# Side-chain changes in a minibinder against a saccharopine dehydrogenase domain protein

The surface this binder covers is largely hydrophobic: helices and loops rich in leucine, proline and phenylalanine, with a few charged side chains alongside. It belongs to a saccharopine dehydrogenase NADP binding domain-containing protein from Pseudonocardiales.

Target sequence: MLFGATGYTGGRTAEALVGRGVRPVLAGRDAARLAALGERLGCPTATADVTDVASVGGLVGPDDVLVTTVGPFARLGGAALAAAVSAGATYLDSTGEPPFVREVFELQGPAAERSGARLLTAFGHDYVPGVLAGALALREAGERAARVDVGYFLSGRGRWFSRGTVTSLIGIAGSPGHTLRHGAVRTENAGARLRTYEVDGRPRPGVSIGGVEQFALPRLQPGLRTVDVHLGWFGALSSAVHATSRLPAPPAPLLGVLGVLAGRLPRDPSAEALAGCRSHVVAEVFDDYGTLLARTCLTAPDPYALTADLLAWGAARALSHGVTGTGALDPVGAFGLDTLREGAASAGLTSP

The binder is a helical miniprotein of 85 residues.

Starting sequence: LEPLYAILERQLEAVRERTDDPEIISIHEDLSEAGKAIIAAAPDPESQRHTAAFVIVVMFFLYIVFFMDVGDPDQLKADEEKAEQ

Co-folded model of the target and the binder:
């Protein structure tokens, strides 16, 4: 079952699933657009409201895989998540929003353990690459590992952002984030820390953000005290983002105006921008003394292609072989490190 | 406060220099106008300066969304050369 197939990310995900031999039920509110898409792809359709728990719950059971790309997830994602938990289903989403990720791991995870549900939140460019790179670096570093830093970077030209990405960033600016500090997940504003990484021999700044890595990597190495994730999308603006993170939250009226104005943006990124776009992920592992123990670098195509292919791989793999465990799952625990690495490679996420 | 408003006007001028698309221009104009109103409604000078800082950063980010390349230009060149190999 796929929600959001008429959107940009969802349409690419539907195509990636079909390319992997899966014929998802395309679900949503716009029956005419779904029927046209289903005819083109050879997929069945269902009319449903992704924001209505009963509507979603009527369509999924414990043996089903639910994929949703309908964001902003902090506002719109809760009903599909709750329905998947109640049904004991397998759930994947494309969120990049720290508050939603934290809700999955801290609030819905325990209920999912009881129901048998398997929750794979943020199973896309945010944040599978960082979990994979971090896990590979931890395996190399060994038991002395105390700290992991992960950085996400892009190279490319022009407008690569979808409307959905901008909408999600507005939600992130208005909400508290998280990190792992002193061995525990802690609330922290996005941008609270600034770090420069070396990416292909060049310095690239990144600002701190909450992700899956803060929940996932401690499961692999329980002695970890610190996991920081950095987003390197802002270039020269990174210092300004960092400086404003020290201020009180943005005024609610400003966030409201941004929400209205975001609706006026083009839905789709520029095709030319995406064709030239590359993703880079760096994980660095340190001991208690700040000594670098290991470093892993991965590259991939544009974030939307990577997200679509990862979601498609994860859903197809879960259908054919299942996943390990219940509750809120990290990608490594769910599939195993080597299987995940191979699946990510099939989605274009590889060593340079 | 007056220098901060001057920055906002300069940001709008930069947008008008980069495009003739009335939709893109009007999005930035509407943001600047609403931002100034929100700054003026702030309860004290400290809050006004903080709100202005957010508006300036958001205006600049929106400029980046429409007009600027992602990443370091030198990094883009290196990536292109690597792909050709």
């Amino acid at each position: 079952m796929l929600f959001g197939a008429t959107g940009y990310t969802g349409g690419r995900t539907a195509e990636a699933l079909v390319g992997r031999g899966v014929r998802p039920v395309l679900a949503g509110r716009d029956a005419a657009r779904l029927a046209a898409l289903g005819e083109r792809l050879g997929c069945p359709t269902a009319t449903a409201d992704v924001t209505d728990v009963a509507s979603v719950g009527g369509l999924v059971g414990p043996d089903d895989v639910l994929v949703t790309t309908v964001g902003p997830f902090a506002r719109l994602g809760g009903a599909a998540l709750a329905a998947a938990v109640s049904a004991g289903a397998t759930y994947l989403d494309s969120t990049g929003e720290p508050p939603f990720v934290r809700e999955v791991f801290e609030l819905q995870g325990p209920a999912a353990e009881r129901s048998g549900a398997r929750l794979l939140t943020a199973f896309g460019h945010d944040y599978v690459p960082g979990v994979l790179a971090g896990a590979l670096a931890l395996r190399e570093a060994g038991e002395r590992a105390a700290r992991v830093d992960v950085g996400y970077f892009l190279s490319g030209r022009g407008r690569w952002f979808s409307r959905g990405t901008v909408t999600s960033l507005i939600g992130i600016a208005g909400s508290p984030g998280h990190t792992l500090r002193h061995g525990a997940v802690r609330t922290e504003n996005a941008g609270a820390r600034l770090r420069t990484y070396e990416v292909d021999g060049r310095p690239r700044p990144g600002v701190s953000i909450g992700g899956v890595e803060q929940f996932a990597l401690p499961r692999l190495q329980p002695g970890l005290r610190t996991v920081d994730v950095h987003l390197g999308w802002f270039g020269a603006l990174s210092s300004a983002v960092h400086a404003t993170s020290r201020l009180p939250a943005p005024p609610a009226p400003l966030l409201g105006v941004l929400g209205v104005l975001a609706g006026r943006l083009p839905r789709d990124p520029s095709a030319e921008a995406l064709a030239g776009c590359r993703s880079h992920v760096v994980a660095e592992v340190f001991d208690d003394y700040g000594t670098l123990l290991a470093r892993t670098c991965l590259t991939a195509p544009d974030p939307y292609a990577l997200t679509a292919d990862l979601l498609a791989w994860g859903a197809a793999r879960a259908l054919s072989h299942g996943v390990t465990g219940t509750g809120a799952l990290d990608p490594v625990g769910a599939f195993g490190l080597d299987t995940l690495r191979e699946g990510a490679a099939s989605a274009g996420l590889t060593s340079p | 406060l007056e220098p901060l408003y001057a920055i906002l006007e300069r940001q709008l001028e930069a947008v008008r220099e980069r495009t003739d698309d009335p939709e893109i221009i009007s999005i930035h104009e509407d943001l600047s106008e609403a931002g100034k109103a929100i700054i003026a409604a702030a309860p004290d000078p400290e809050s006004q300066r903080h709100t202005a800082a957010f508006v300036i950063v958001v205006m600049f980010f929106l400029y980046i969304v429409f007009f600027m390349d992602v990443g370091d230009p030198d990094q883009l060149k290196a990536d292109e050369e690597k792909a050709e190999q």

All structures and binding outcomes here come from computer predictions, and none is measured.

At the start, the binder's helix 2 lies along the target from Pro253 to Arg264. Helix 3 covers nonpolar target residues including Phe161, Leu237 and Leu258, while the following loop and helix 4 reach Arg157 and Asp200. Throughout, residues numbered up to 85 are the binder's, and higher numbers are the target's. Each mutant is made from the best design so far, called the baseline, and compared with it.

1. Q: How does Ile27Thr + Asp72Leu rate as a change to binding? A: Harmful, by prediction, so the baseline stays. Ile27 in helix 2 rests against the target's Arg264, while loop residue Asp72 only grazes Pro203 and Arg204. The mutant cannot be placed reliably on the target. Threonine offers less nonpolar surface and leucine removes a charge, but either change could be responsible.

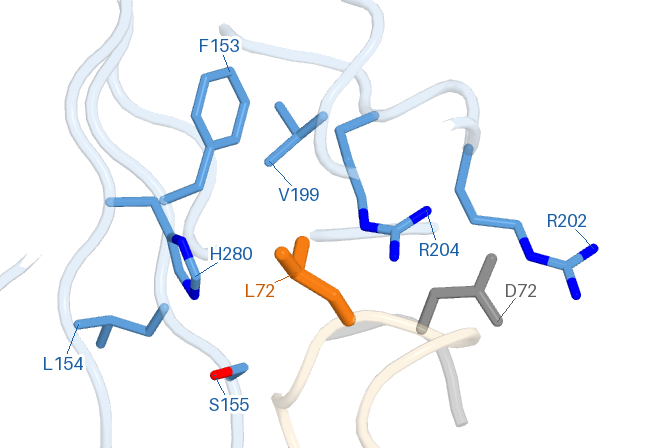
Asp72Leu is shown with the old side chain in gray, the new one in orange and target residues, including Arg202 and Arg204, in blue. These views use one predicted model apiece and draw its polar contacts as dashes; a bond that most other predictions lack is treated as absent in the text.

2. Q: Would swapping the baseline for Leu62Tyr improve the design? A: No, it is predicted to be a lateral move and is not carried forward. Leu62 in helix 3 just brushes the target's Leu265. Tyrosine reaches further, lying against Leu258 and Leu261 and hydrogen bonding to the backbone of Leu258 and Ala262. Elsewhere, Met68 gains a hydrogen bond to Gly158 as Asp69 loses one. The added contacts bring no clear benefit.

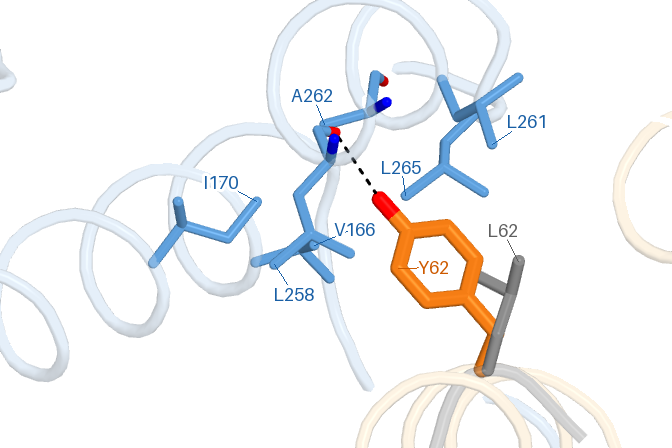
Leu62Tyr is shown with target residues including Leu258, Leu261, Ala262 and Leu265.

3. Q: A colleague thinks Asp30Phe + Phe54Arg binds more poorly than the baseline. Do the predictions agree? A: Yes, by a large margin. In the baseline, Asp30 in helix 2 forms a salt bridge with the target's Arg264, and Phe54 in helix 3 nestles among Thr244, Leu247, Ala249 and Pro250. No dependable binding arrangement emerges for the mutant. Removing a charge pair and putting arginine in a mostly nonpolar niche are both plausible costs.

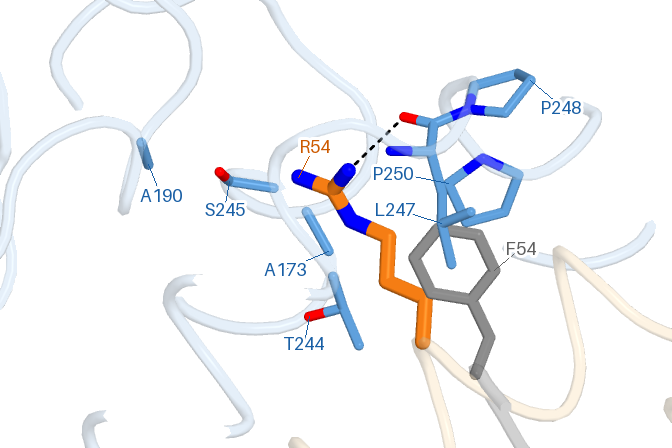
Phe54Arg is shown with target residues including Thr244, Leu247, Pro248 and Pro250.

4. Q: Is Asp79Asn a better binder, a worse one, or equivalent? A: Worse, as modelled. Asp79 in helix 4 hydrogen bonds to the target's Ser155 and His280, but also sits near the like-charged Asp200. Asparagine should ease that repulsion, yet the mutant's position on the target becomes uncertain. The carboxylate may be worth more as a hydrogen bond acceptor than it costs in repulsion.

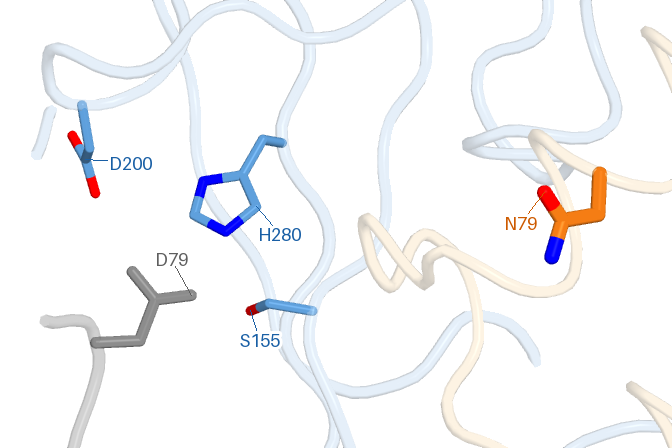
Asp79Asn is laid onto the baseline's pose, with target residues Ser155, Asp200 and His280.

5. Q: Would you keep Phe54His or drop it? A: Keep it; predicted binding improves, and it becomes the baseline. Phenylalanine touches the target's Thr244, Leu247, Ala249 and Pro250. Histidine stays against Pro250 and adds a hydrogen bond to the backbone of Pro248, which the binder's His50 now also contacts. A flat ring with polar nitrogens appears to suit a loop that presents both proline rings and accessible backbone.

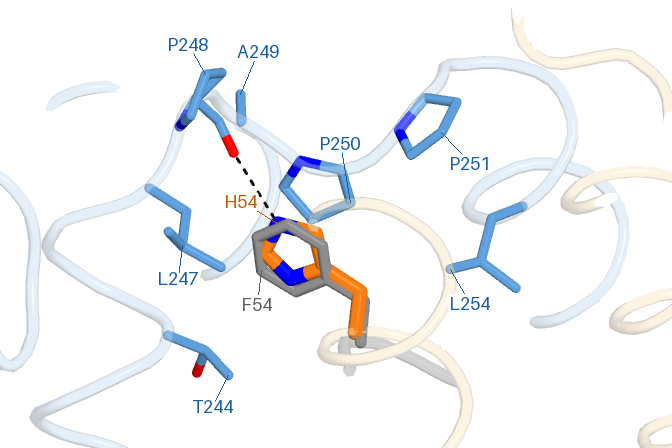
Phe54His is shown with target residues including Thr244, Pro248, Ala249 and Pro250.

6. Q: Does Ile27Gln + Val55Leu lose affinity for the target? A: Yes, computed affinity falls. Ile27 now touches both Leu261 and Arg264, whereas glutamine retains only Arg264. In helix 3, Val55 sits against Leu254, which the larger leucine hardly meets. Contacts from Val65 to Val166 and from Phe66 to Arg159 also disappear. Poorer packing is a likely explanation, though the two changes cannot be separated.

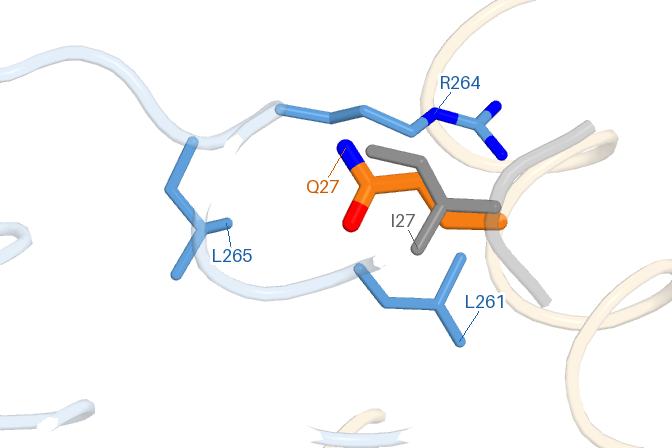
Ile27Gln is shown with target residues Leu261, Arg264 and Leu265.

7. Q: How does Met68Thr rate as a change to binding? A: Most likely neutral, according to the prediction, so methionine stays. Met68, in the loop after helix 3, makes only glancing contact with the target's Gly158. With threonine there, the two backbones hydrogen bond and the residue leans on Trp160. These new contacts do not translate into an advantage.

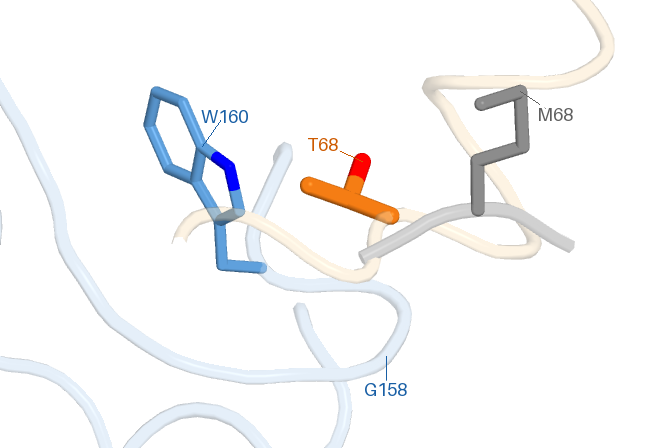
Met68Thr is shown with target residues Gly158 and Trp160.

8. Q: Would swapping the baseline for Met68Gly improve the design? A: Yes, the predicted improvement is large, and glycine is carried forward. In place of methionine's light touch, both Gly68 and Phe67 form backbone hydrogen bonds with the target's Gly158. Val70 and Leu76 gain contact with Ala236, while Asp69 stops packing against Arg157. Threonine also bonds to Gly158, so that bond alone cannot explain the gain. Glycine's backbone freedom may let the whole loop settle differently.

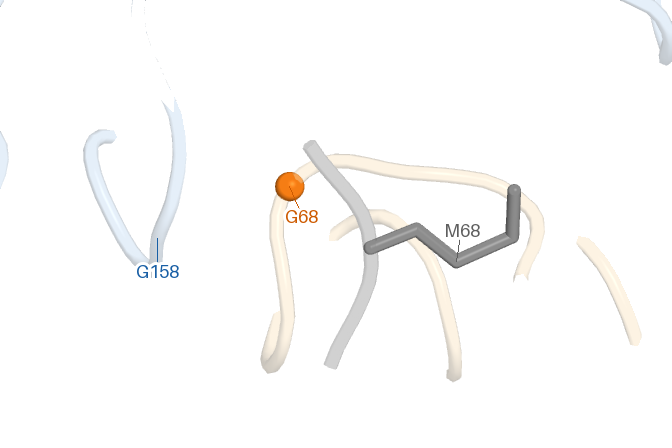
Met68Gly is shown with the target's Gly158.

9. Q: Is a colleague correct to expect weaker binding from Phe60Leu + Gly68Val? A: Yes, modelled binding is far weaker. Position 60 in helix 3 contacts the target's Leu237 with either side chain. Val68 has no stable contact, and the backbone bonds from positions 67 and 68 to Gly158 vanish, although Asp69 picks one up. This suggests that branched valine restricts the loop, but a contribution from Phe60Leu cannot be excluded.

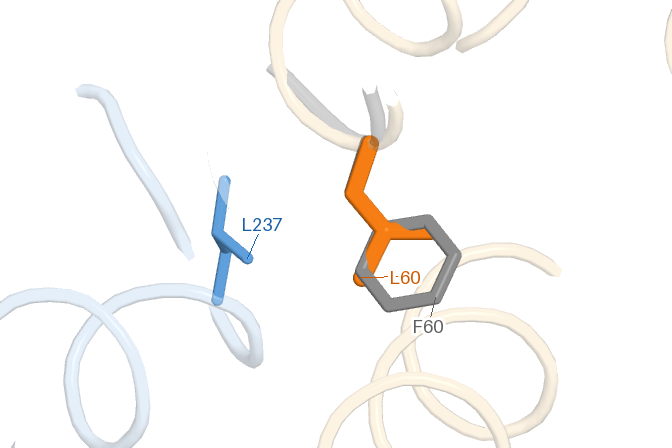
Phe60Leu is shown with the target's Leu237.

10. Q: Is Glu23Arg + His50Phe better, worse, or equivalent? A: It is predicted to be a worse binder. Glu23 in helix 2 forms a salt bridge with the target's Arg264, while arginine there finds no lasting partner. In helix 3, phenylalanine at position 50 covers Leu247 and Pro248 just as histidine does. The charge reversal is the likelier cause, although it is not tested alone.

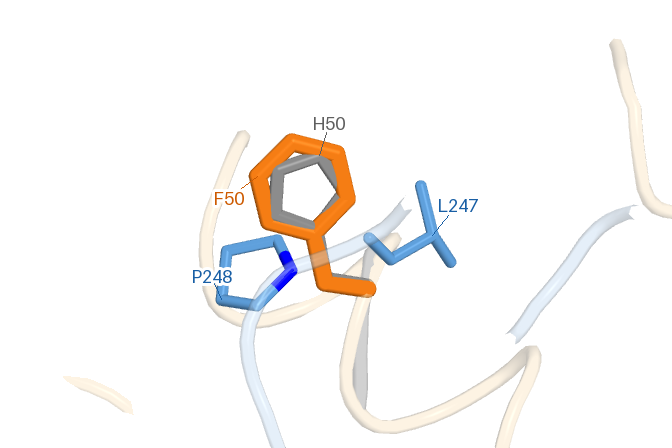
His50Phe is shown with target residues Leu247 and Pro248.

11. Q: Would you keep Leu62Lys + Phe66Tyr or drop it? A: Drop it; predicted binding suffers badly. Both positions lie in helix 3. Leu62 grazes the target's Leu265, and lysine only skims Leu261, Ala262 and Leu265. Tyrosine at 66 retains phenylalanine's contact with Leu265 but loses Arg159. Since position 62 tolerates tyrosine, charge beside this oily surface seems a more likely problem than size, though Phe66Tyr may share the blame.

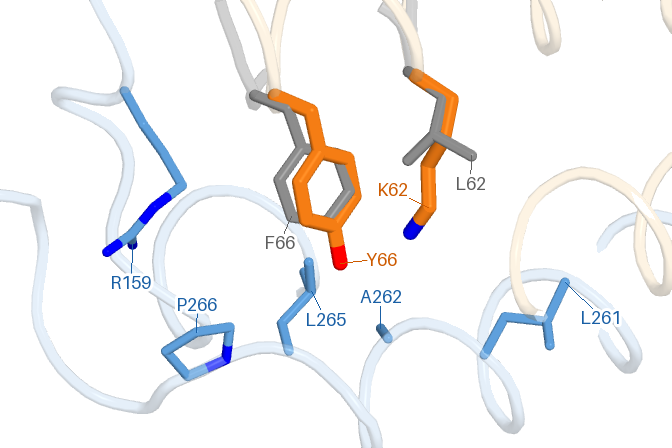
Leu62Lys + Phe66Tyr is shown with target residues including Arg159, Leu261 and Leu265.

12. Q: Does Glu80Leu + Glu84Leu lose affinity? A: No, it gains predicted affinity, and both changes join the baseline. Glu80 in helix 4, paired with Arg157 in the starting design, by now lies against the target's Ala240, as does its replacement. Glu84 has no steady partner, and Leu84 just reaches Leu247. Ile27, Ile38 and Phe61 gain packing, while Phe60 and Val70 lose some and the salt bridge from Asp69 to Arg157 breaks. Leucines plausibly suit this nonpolar patch better than glutamates, which prefer to stay in water.

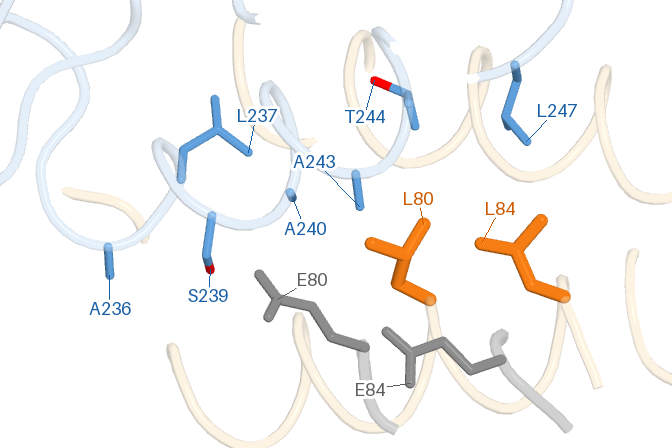
Glu80Leu + Glu84Leu is shown with target residues including Ala240, Ala243 and Leu247.

13. Q: How does Ala53Val + Phe60Arg rate? A: Neutral, as computed, so the baseline stands. Both helix 3 positions go from marginal to closer contact, Val53 with the target's Leu247 and Arg60 with Leu237. Other contacts shift both ways: Leu31 gains Leu258, for example, while Leu76 loses Ala240. The gains and losses may simply cancel.

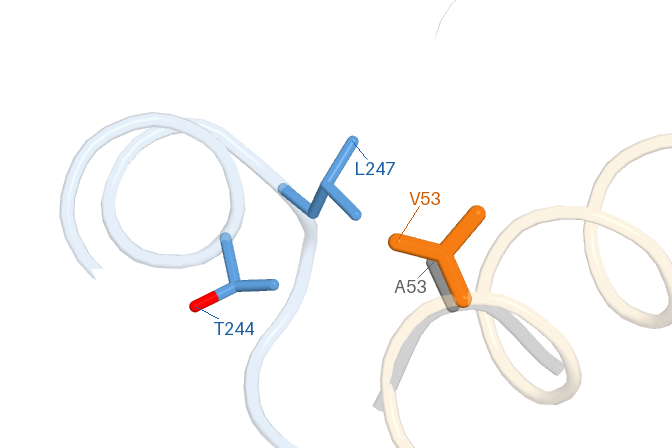
Ala53Val is shown with target residues Thr244 and Leu247.

14. Q: Would swapping the baseline for Ile27Glu + Ala53Arg improve the design? A: No, the prediction is a setback. Glu27 keeps isoleucine's contacts with the target's Leu261 and Arg264 and adds a salt bridge to the arginine. However, Glu23 and Ser26 lose their bonds to that same residue, so the new acid may merely displace existing partners. Arg53 presses on Leu247, which alanine scarcely reaches, and its charge could carry a cost of its own.

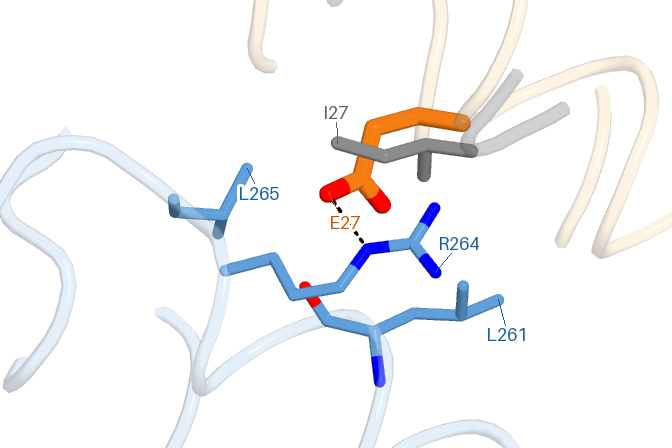
Ile27Glu is shown with target residues Leu261, Arg264 and Leu265.

15. Q: A colleague expects Val58Ala + Ile64Leu to bind more poorly. Is that so? A: No, it is predicted to bind more strongly and becomes the baseline. In helix 3, the smaller Ala58 preserves valine's contact with the target's Leu258, and position 64 shifts from Leu237 to Phe234. Leu31 gains Leu258, Val70 gains Leu237, and Phe61 trades Phe161 for Leu237. Together, the reshaped side chains may let the helix seat more comfortably.

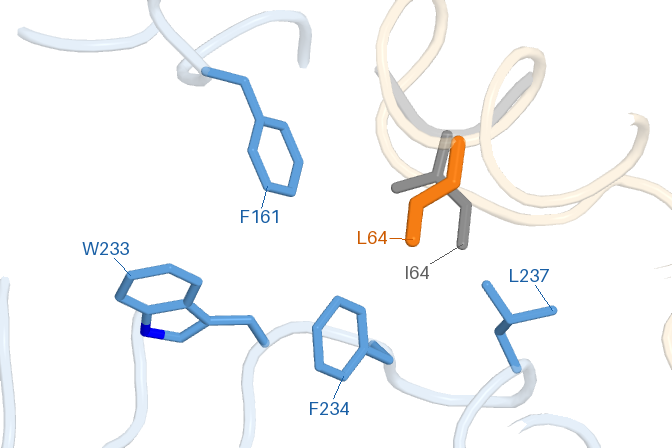
Ile64Leu is shown with target residues Phe161, Trp233, Phe234 and Leu237.

16. Q: Is His50Tyr better, worse, or equivalent? A: Equivalent in predicted binding, so histidine stays. Either ring at this helix 3 position lies against the target's Leu247 and Pro248. Tyrosine's hydroxyl finds no new partner, which fits the unchanged outcome.

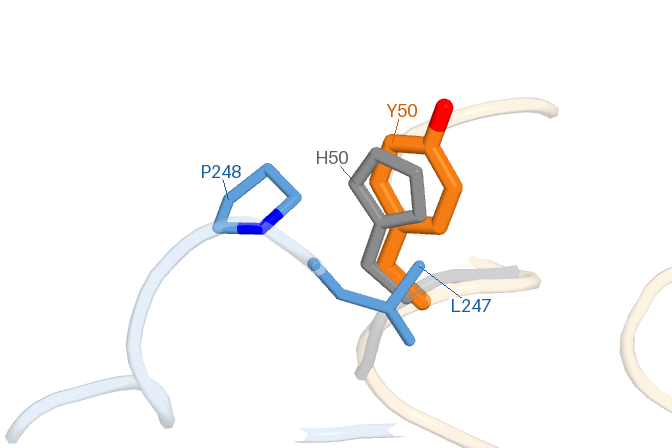
His50Tyr is shown with target residues Leu247 and Pro248.

The best design overall is mutant 15, which carries Phe54His + Val58Ala + Ile64Leu + Met68Gly + Glu80Leu + Glu84Leu. Its predicted binding is far better than that of the starting design, and its interface is modelled with confidence.

Final sequence: LEPLYAILERQLEAVRERTDDPEIISIHEDLSEAGKAIIAAAPDPESQRHTAAHVIVAMFFLYLVFFGDVGDPDQLKADLEKALQ

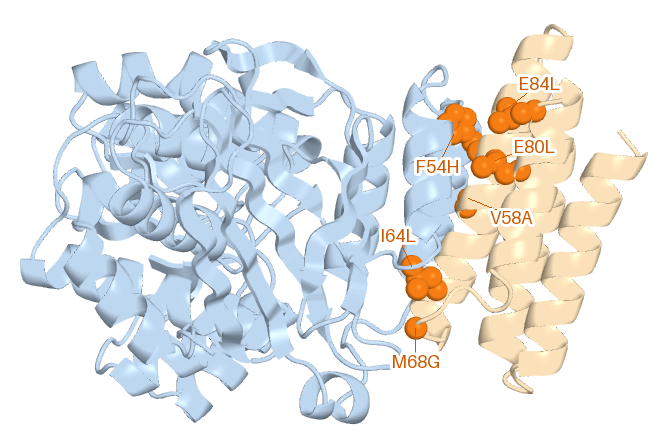
The final complex is shown with the target in pale blue, the binder in pale orange and the side chains that differ from the start as orange spheres.

What does this target want from a binder? The predictions favor a broad nonpolar face of well-fitted side chains. Binder residues Ile27, Leu31, Ala34, Ile38, Val55 and Ala58 cover the target helix from Pro253 to Leu261. Phe61, Leu64 and Val65 meet the patch around Phe161, Val166 and Phe234, and Leu76 and Leu80 cover Ala240. Shape seems to count for more than bulk: Ala58 is favored together with Leu64, and the leucines at 80 and 84 are likewise supported only as a pair.

They also favor a few well-placed polar groups: Glu23, Ser26 and Asp30 around the target's Arg264, and histidine at 54 for the backbone of Pro248. Position 50 accepts histidine or tyrosine. At 68, glycine is preferred, probably for the loop shape it allows, since its bond to Gly158 is not a steady feature of the final complex.

The things to avoid, inferred mostly from paired changes, are removing the acids at 23 and 30, making position 27 polar, placing positive charge at 54 or 62, and replacing Gly68 with a branched residue. An extra hydrogen bond or salt bridge does not guarantee better predicted binding, especially when it comes at the expense of an existing one.